Substitutions in an antibody Fv against a Nitrospira DUF1883 domain-containing protein

Target, from an unclassified Nitrospira: MYTNQAVSVDMRIVGKLVLVDLHGSGDALQLAFNDLANRFELLIEAGALKWSKARADHFVLMPQSDWTSLEVISETKRQLRL

Starting Fv: VH: QVQLQESGPGLVAPSQSLSITCTVSGFSLTDYHVNWVRQPPGKGLEWLGMIRHDGSTDYNSALKSRLSISKDNSKSQVFLKMNSLHTDDTARYYCARPYSEFLEYWGQGTTLTVSS VL: DIVLTQSPASLSASVGETVTITCRASGNLKKRLAWYQQKQGKSPQLLVYYTYYLSDGVPSRFSGSGSGTQYSLKINSLQPEDFGSYYCQHKDDTQMTFGGGTKLEIK

Predicted structure:
């Protein structure tokens, strides 16, 4: 579990998918969701990830190319500066 | 911490075969791929191939007929074998663990000299 | 297979100068390009990945840029510890390719 002041993040691997759940409330949750979504856009454009499902508090990510699910978790940590 | 260490014969005659071992620690070979890269003296880096966590491999297309990469997950070892050595194969040989398609952790390398 | 051509092959610069090293690709890399630094006698170290992202511990005076077939590494305010060789790298599904290298020497 990774945490900043207002939002915490849980990540788990299911098969080849990485599930990212954000926990928090109000504007802080929406800002964290939008920030993380924007950061993943470069990786999606590069073909490293495909977005399977995203909504206000949840991402389902499919690693592509040579990315492993563990590496997606590590990159999510780096993007959240945790 | 993540570490990789190469070991090999040092000196080999032409036409013989090379076998180099990469011993890893700090991670499992069932979770991460491993790559092999070489560097001739005073020259640039040349990718040789990789073995994935699931055991599948890819090789540099120019060298594929002479290369074989395998591993022993329980011993944390990756093996590079190269046949039909030439003096041009003289180089420092590295193993490296990627971060996706980029090589984040490198061993110190081991030197192979191919000489009569 | 993608071919990466680095230029210049070598350059000399003084401490405090800004230098730029380029990497040209034979095809569109879609920003999937890394830069490595190799100091004499040492293993290469990852500096930049996905064109822009600095690897952990890399000073902010390093920056990457580019798109398509043309990419650059810029070093602002060159320090003595920055001299050595620099390599660009790309990987597609089955092949990894390095550029020929750029040797950076301190005047």
């Amino acid at each position: 579990m990774y945490t900043n002041q207002a939002v915490s993040v849980d990540m788990r691997i299911v098969g080849k998918l990485v599930l990212v759940d954000l926990h928090g409330s109000g504007d802080a949750l929406q800002l964290a969701f939008n920030d993380l979504a924007n950061r993943f856009e470069l990786l999606i454009e590069a073909g490293a990830l495909k977005w399977s499902k995203a909504r206000a508090d949840h991402f389902v990510l499919m690693p592509q190319s040579d990315w492993t699910s563990l590496e997606v978790i590590s990159e999510t940590k780096r993007q959240l500066r945790l | 911490q993540v570490q990789l260490q190469e070991s090999g014969p040092g000196l080999v005659a032409p036409s013989q075969s090379l076998s180099i071992t990469c011993t890893v620690s700090g991670f499992s070979l069932t979770d991460y791929h491993v790559n092999w890269v070489r560097q001739p003296p005073g020259k640039g880096l040349e990718w040789l191939g990789m073995i994935r966590h699931d055991g599948s491999t890819d090789y540099n297309s120019a060298l594929k007929s002479r290369l074989s990469i395998s591993k022993d997950n329980s011993k944390s070892q990756v093996f590079l074998k190269m046949n039909s050595l030439h003096t041009d194969d003289t180089a420092r040989y590295y193993c490296a663990r990627p971060y996706s398609e980029f090589l984040e952790y490198w061993g110190q390398g081991t030197t192979l000299t191919v000489s009569s | 297979d993608i071919v990466l051509t680095q230029s210049p092959a070598s350059l000399s610069a003084s401490v405090g100068e800004t230098v730029t090293i380029t990497c040209r690709a034979s095809g569109n890399l879609k920003k999937r390009l890394a830069w490595y630094q190799q100091k004499q006698g040492k293993s290469p170290q990852l500096l930049v990945y996905y064109t822009y992202y600095l690897s952990d511990g890399v000073p902010s005076r390093f920056s990457g840029s580019g798109s398509g077939t043309q990419y650059s590494l810029k070093i602002n305010s060159l320090q003595p510890e920055d001299f050595g060789s620099y390599y660009c790298q790309h990987k597609d599904d089955t092949q990894m390719t390095f550029g020929g290298g750029t040797k950076l020497e301190i005047k």

Binder residues are marked HC (heavy chain) or LC (light chain) and numbered sequentially along each chain, while unmarked residues belong to the target. All structures and binding outcomes here come from computation, with nothing measured.

The site combines a largely hydrophobic helical patch (L42, L43, A46), a loop carrying D66 and W67, and a charged helical face (E71, E75, R78). At the start, CDR-H3 lies against W67 and the charged face, while CDR-L2 covers the hydrophobic patch. Each round is compared with the baseline, the best design up to that point.

Round 1. HC R52H/Y99D is predicted to bind more weakly and is not kept. HC R52 only grazes D66 in the baseline, but HC Y99 packs against W67, E71, E75 and R78 and hydrogen bonds to E75. Aspartate would replace that ring with a negative charge near two glutamates. This is a plausible cause, though the variant has no reliable pose and the two substitutions cannot be separated.

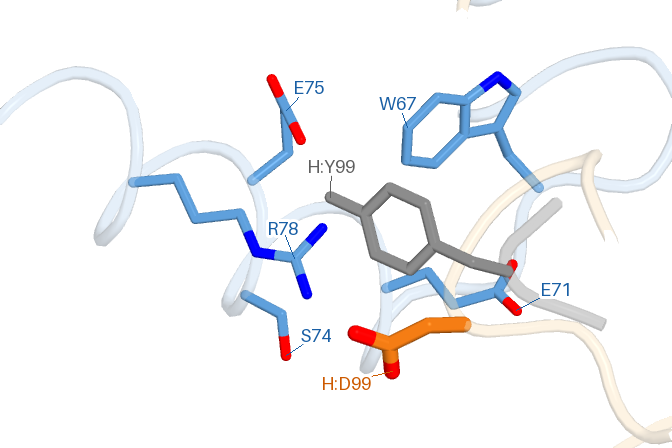
HC Y99D overlaid on the baseline pose near W67, E71, E75 and R78, with the old side chain gray, the new one orange and target residues blue. Dashes in these pictures mark polar contacts in a single prediction; the description keeps to bonds found in a majority of the models.

Round 2. With HC H33P/Y99I and LC K31L, the modelled interaction gets weaker, so the baseline stays. HC H33 sits at the edge of D66 and T68, and LC K31 just reaches L42. The variant cannot be placed with confidence, but the likeliest loss is again HC Y99, since isoleucine offers neither its ring nor its hydroxyl.

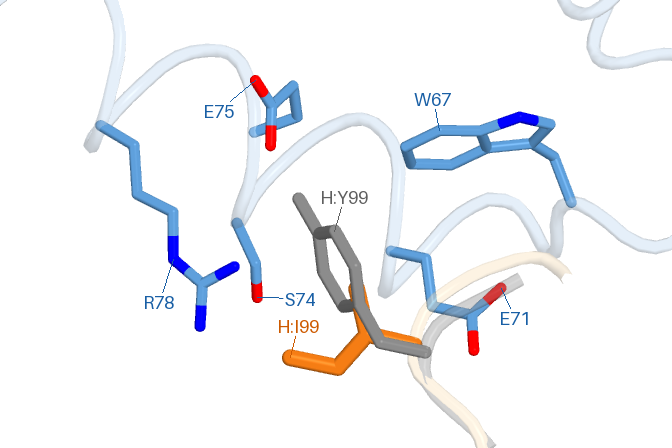
HC Y99I overlaid on the baseline pose beside W67, E71, E75 and R78.

Round 3. HC S100R with LC Y50W ranks lower and is dropped. Both original residues pack on W67 and hydrogen bond to it, and LC Y50 also covers L43, A46 and A48. Two larger side chains may crowd this shared spot, although no dependable pose is available to show it.

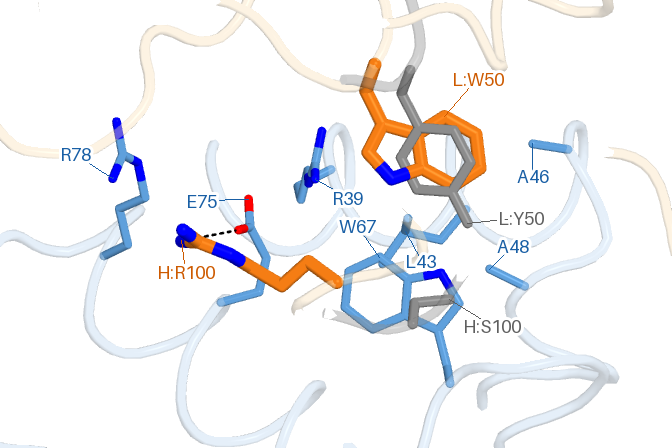
LC Y50W and HC S100R, with target residues including L43, A46, W67 and E75.

Round 4. LC K31Y/S55Y improves predicted binding and becomes the baseline. Where the lysine only brushed L42, LC Y31 packs against L42 and E45, an aromatic ring being well suited to covering an exposed leucine. LC Y55 makes a marginal contact with R78 that the serine lacked, and HC Y99 gains a hydrogen bond to R78. The contacts suggest LC Y31 contributes more, but neither substitution is tested alone.

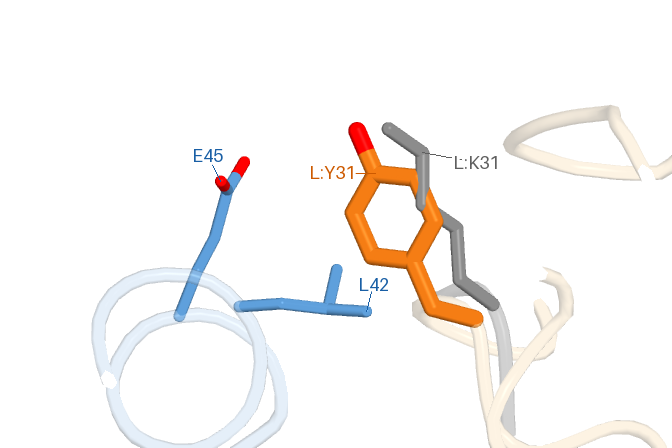
LC K31Y next to L42 and E45.

Round 5. HC P98Q comes out ahead in the prediction and is carried forward. The proline has little contact beyond a touch on E71, whereas glutamine can donate a hydrogen bond and gives one to D66. Nearby, HC E101 loses an unfavorable close approach to D66 and hydrogen bonds to S65. HC D31 gains packing on L70, while HC Y99 gives up a bond to the E71 backbone. The benefit probably combines the new bond with a resettling of CDR-H3.

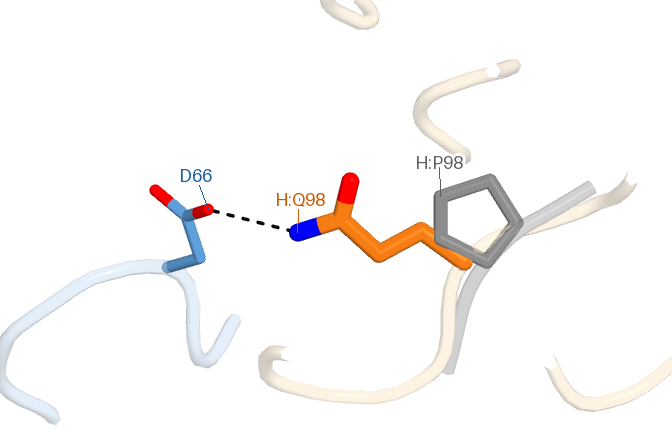
HC P98Q next to D66.

Round 6. Predicted binding is sharply reduced by HC Y32R/E101D with LC R32Y, and the set is discarded. In the baseline, HC E101 and LC R32 both hydrogen bond to S65, LC R32 packs on A46, and HC Y32 is only just in reach of E71. Shortening one S65 partner and replacing the other could undo both bonds, but without a trustworthy pose that remains a guess.

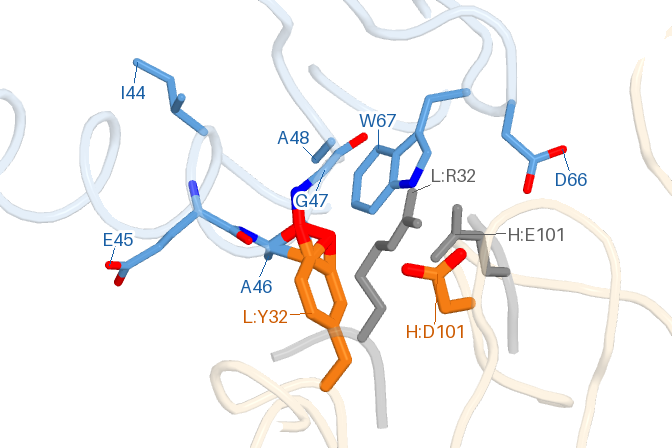
LC R32Y and HC E101D, with target residues including E45, A46, D66 and W67.

Round 7. HC S100L ranks lower, leaving the baseline in place. Leucine keeps the backbone hydrogen bond to E71 and packs on W67, E71 and E75, but cannot make the serine's bond to W67. HC Y99 also loses its packing on W67, and HC E101 trades S65 for W67. Even a new salt bridge from HC R52 to D66 does not make up the difference, which suggests that a small polar residue fits here better than a bulky one.

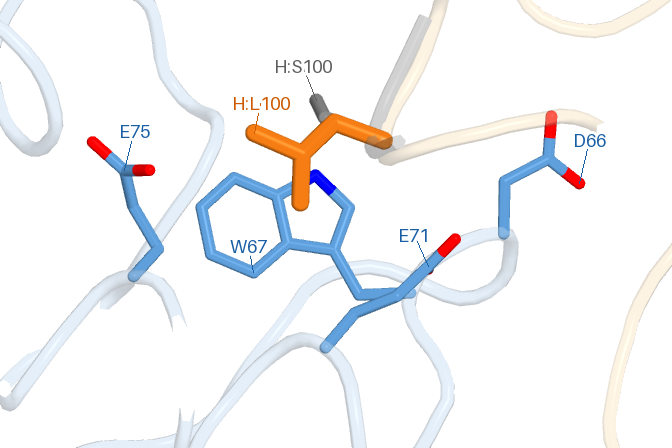
HC S100L among D66, W67, E71 and E75.

Round 8. LC D92E leaves predicted binding essentially unchanged and is not adopted. Neither acid makes a lasting contact with the target, so an extra methylene has little to act on. LC Y53 picks up packing on Q79, with no evident benefit.

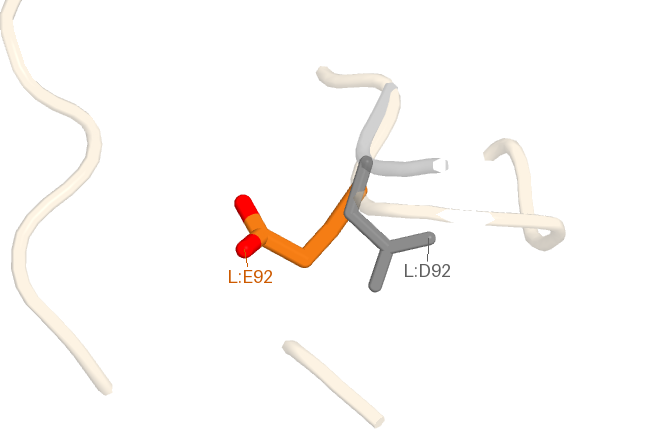
LC D92E, with no target residue close enough to be drawn.

Round 9. After LC Y50L, the modelled interaction gets much weaker, and the tyrosine stays. Its ring bridges L43, A46, A48 and W67, and it hydrogen bonds to W67. Leucine is hydrophobic too, but lacks the flat surface and the hydroxyl. No convincing pose emerges, so their shares are unclear, but this single substitution shows how much the prediction depends on the position.

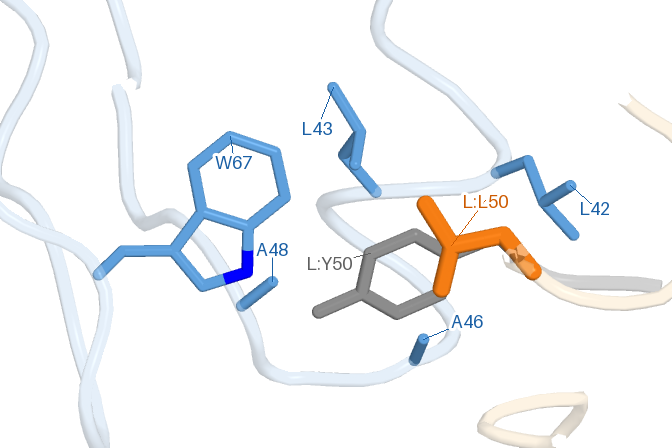
LC Y50L facing L42, L43, A46, A48 and W67.

Round 10. LC Y53F/D92E/D93S is predicted to bind more tightly and takes over as the baseline. LC F53 gives up the tyrosine's hydrogen bond to the R39 backbone and packs on R39 as well as L42 and L43. HC E101 gains packing on D66, while HC Y99 loses packing on R78. LC positions 92 and 93 have no stable target contact before or after, and D92E alone was neutral. A better nonpolar fit at LC 53 is therefore a reasonable reading, though removing the charge at LC 93 could help indirectly.

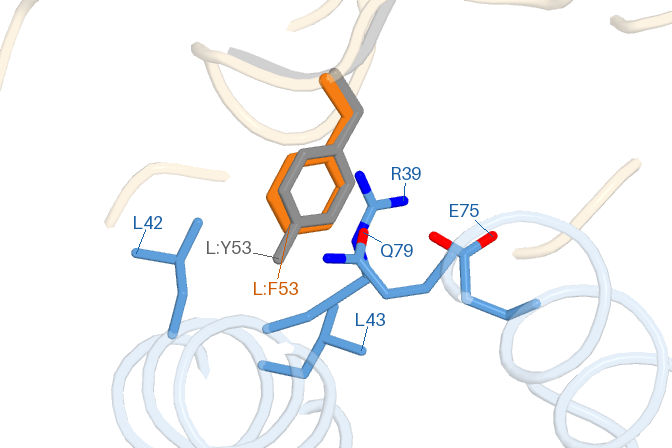
LC Y53F with R39, L42, L43, E75 and Q79.

Round 11. HC Y99F falls far behind in the prediction and is rejected. Removing just the hydroxyl costs the hydrogen bonds to R78 and to both the side chain and backbone of E75. The ring also leaves W67 and packs only on E71, and a new bond from LC Y49 to R78 does not compensate. The hydroxyl appears both to bind the charged face and to hold the ring in position.

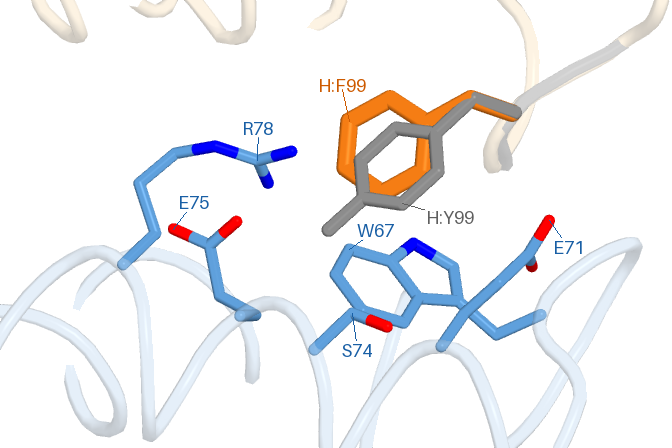
HC Y99F among W67, E71, E75 and R78.

Round 12. HC Y32F/Y99A with LC F53Y ranks much lower and is not kept. HC A99 retains only a faint contact with E71, and HC F32 loses its predecessor's slight contact with that residue. LC Y53 hydrogen bonds to R39 but no longer packs on L43. The bonds from HC S100 to W67 and LC R32 to S65 also disappear. Given round 11, losing HC Y99 could explain much of this, so the result says little about LC 53.

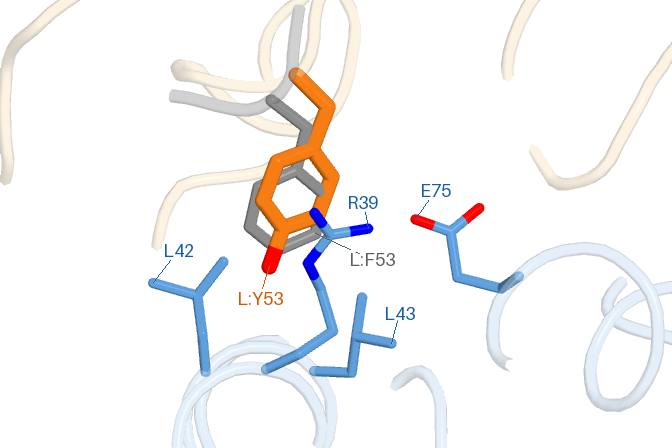
LC F53Y with R39, L42, L43 and E75.

Round 13. HC Y99D with LC Y50F is predicted to bind far more weakly, and the baseline holds. HC D99 loses the tyrosine's packing and hydrogen bonds and puts a like charge beside E71. LC F50 keeps its packing on L43, A46, A48 and W67 but cannot hydrogen bond to W67. The aspartate looks the more damaging, although the cost of losing the LC Y50 hydroxyl is not isolated.

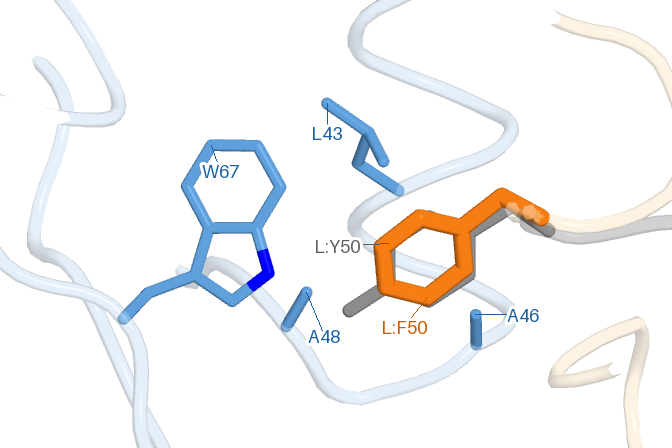
LC Y50F against L43, A46, A48 and W67.

Round 14. For LC Y50R/F53A, predicted binding is greatly reduced, and the pair is discarded. LC R50 still packs on L43 and A46 but loses A48 and W67, while LC A53 is too short to reach the target. LC Y31 also comes off L42. New polar contacts, including those from HC H33 and HC R52 to D66, apparently cannot replace the aromatic cover over the hydrophobic patch.

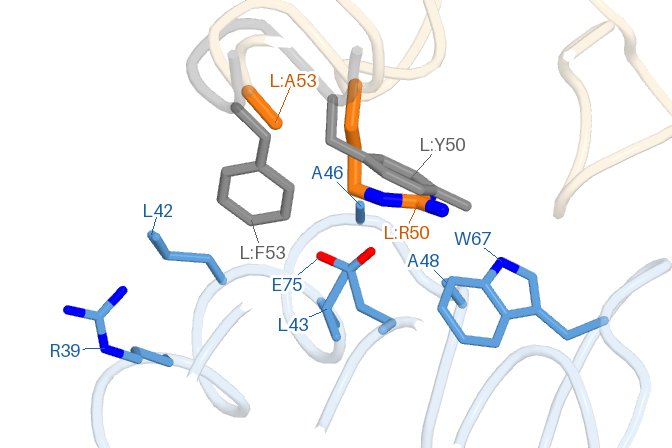
LC Y50R/F53A, with target residues including R39, L42, L43 and W67.

Round 15. The modelled interaction gets weaker with HC Y99L, which is set aside. Leucine merely skims E71 and R78 and makes none of the tyrosine's hydrogen bonds, and HC S100 loses its bond to W67. Hydrophobic bulk seems a poor substitute on this charged face. The drop is smaller than with phenylalanine, a difference the contacts do not explain.

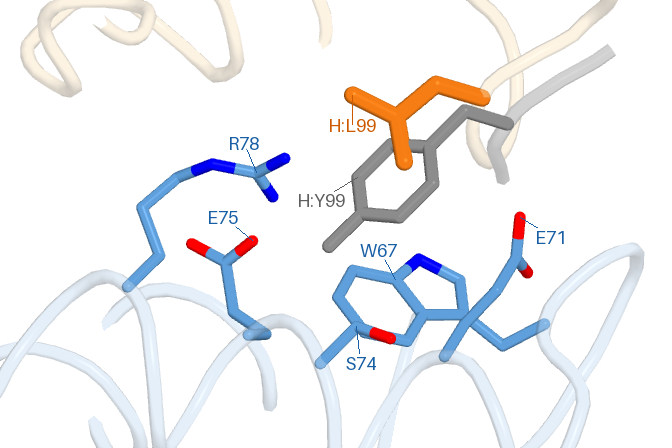
HC Y99L among W67, E71, E75 and R78.

Round 16. HC E101R with LC K30R/Y55A comes out behind in the prediction and is not adopted. HC R101 forms a salt bridge with D66, LC R30 hydrogen bonds to the E45 backbone where the lysine only grazed A46, and LC A55 loses the light touch on R78. However, the bonds from HC Q98 to D66 and from both HC 101 and LC R32 to S65 are gone. The attractive new charge pair may displace a better network, though the three substitutions are confounded.

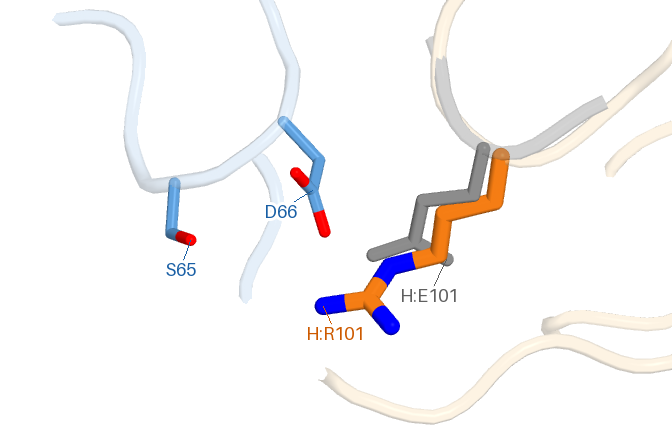
HC E101R beside S65 and D66.

The best design overall is the round 10 baseline, carrying HC P98Q and LC K31Y/Y53F/S55Y/D92E/D93S. It ranks far higher than the start, and its predicted interface is moderately confident.

Final Fv: VH: QVQLQESGPGLVAPSQSLSITCTVSGFSLTDYHVNWVRQPPGKGLEWLGMIRHDGSTDYNSALKSRLSISKDNSKSQVFLKMNSLHTDDTARYYCARQYSEFLEYWGQGTTLTVSS VL: DIVLTQSPASLSASVGETVTITCRASGNLKYRLAWYQQKQGKSPQLLVYYTYFLYDGVPSRFSGSGSGTQYSLKINSLQPEDFGSYYCQHKESTQMTFGGGTKLEIK

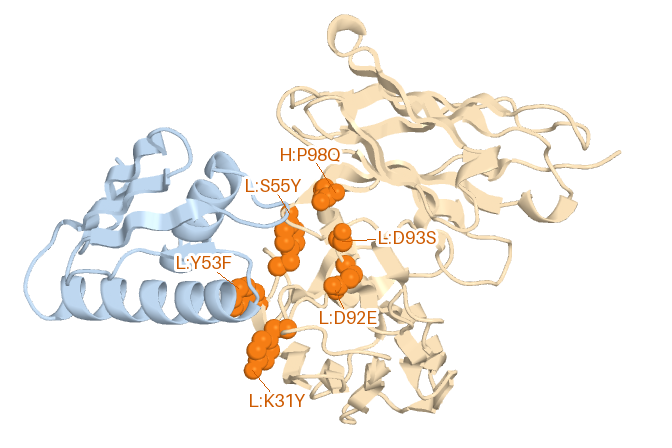
The whole final complex, with the target pale blue, the binder pale orange and side chains that differ from the start as orange spheres.

For this target, the predictions favor two tyrosine anchors. HC Y99 packs on W67 and E71 and hydrogen bonds to E75 and R78, while LC Y50 links W67 to the hydrophobic patch. Aromatic rings at LC 31 and LC 53 extend the cover around L42, although their support comes from combined substitutions.

The loop from S65 to W67 is best served in the models by polar partners: glutamine at HC 98, a small serine at HC 100, and the retained HC E101 and LC R32. Salt bridges from LC K91 to D66 and from HC E104 and LC D56 to R78 persist in the final model, as does the bond from LC Y49 to E75, but none of these positions is varied.

The predictions argue against replacing either anchor, even with phenylalanine at HC 99, and against bulk at HC 100. They also disfavor putting an acid at HC 99 beside E71, or gaining a salt bridge to D66 at the expense of the surrounding hydrogen bonds.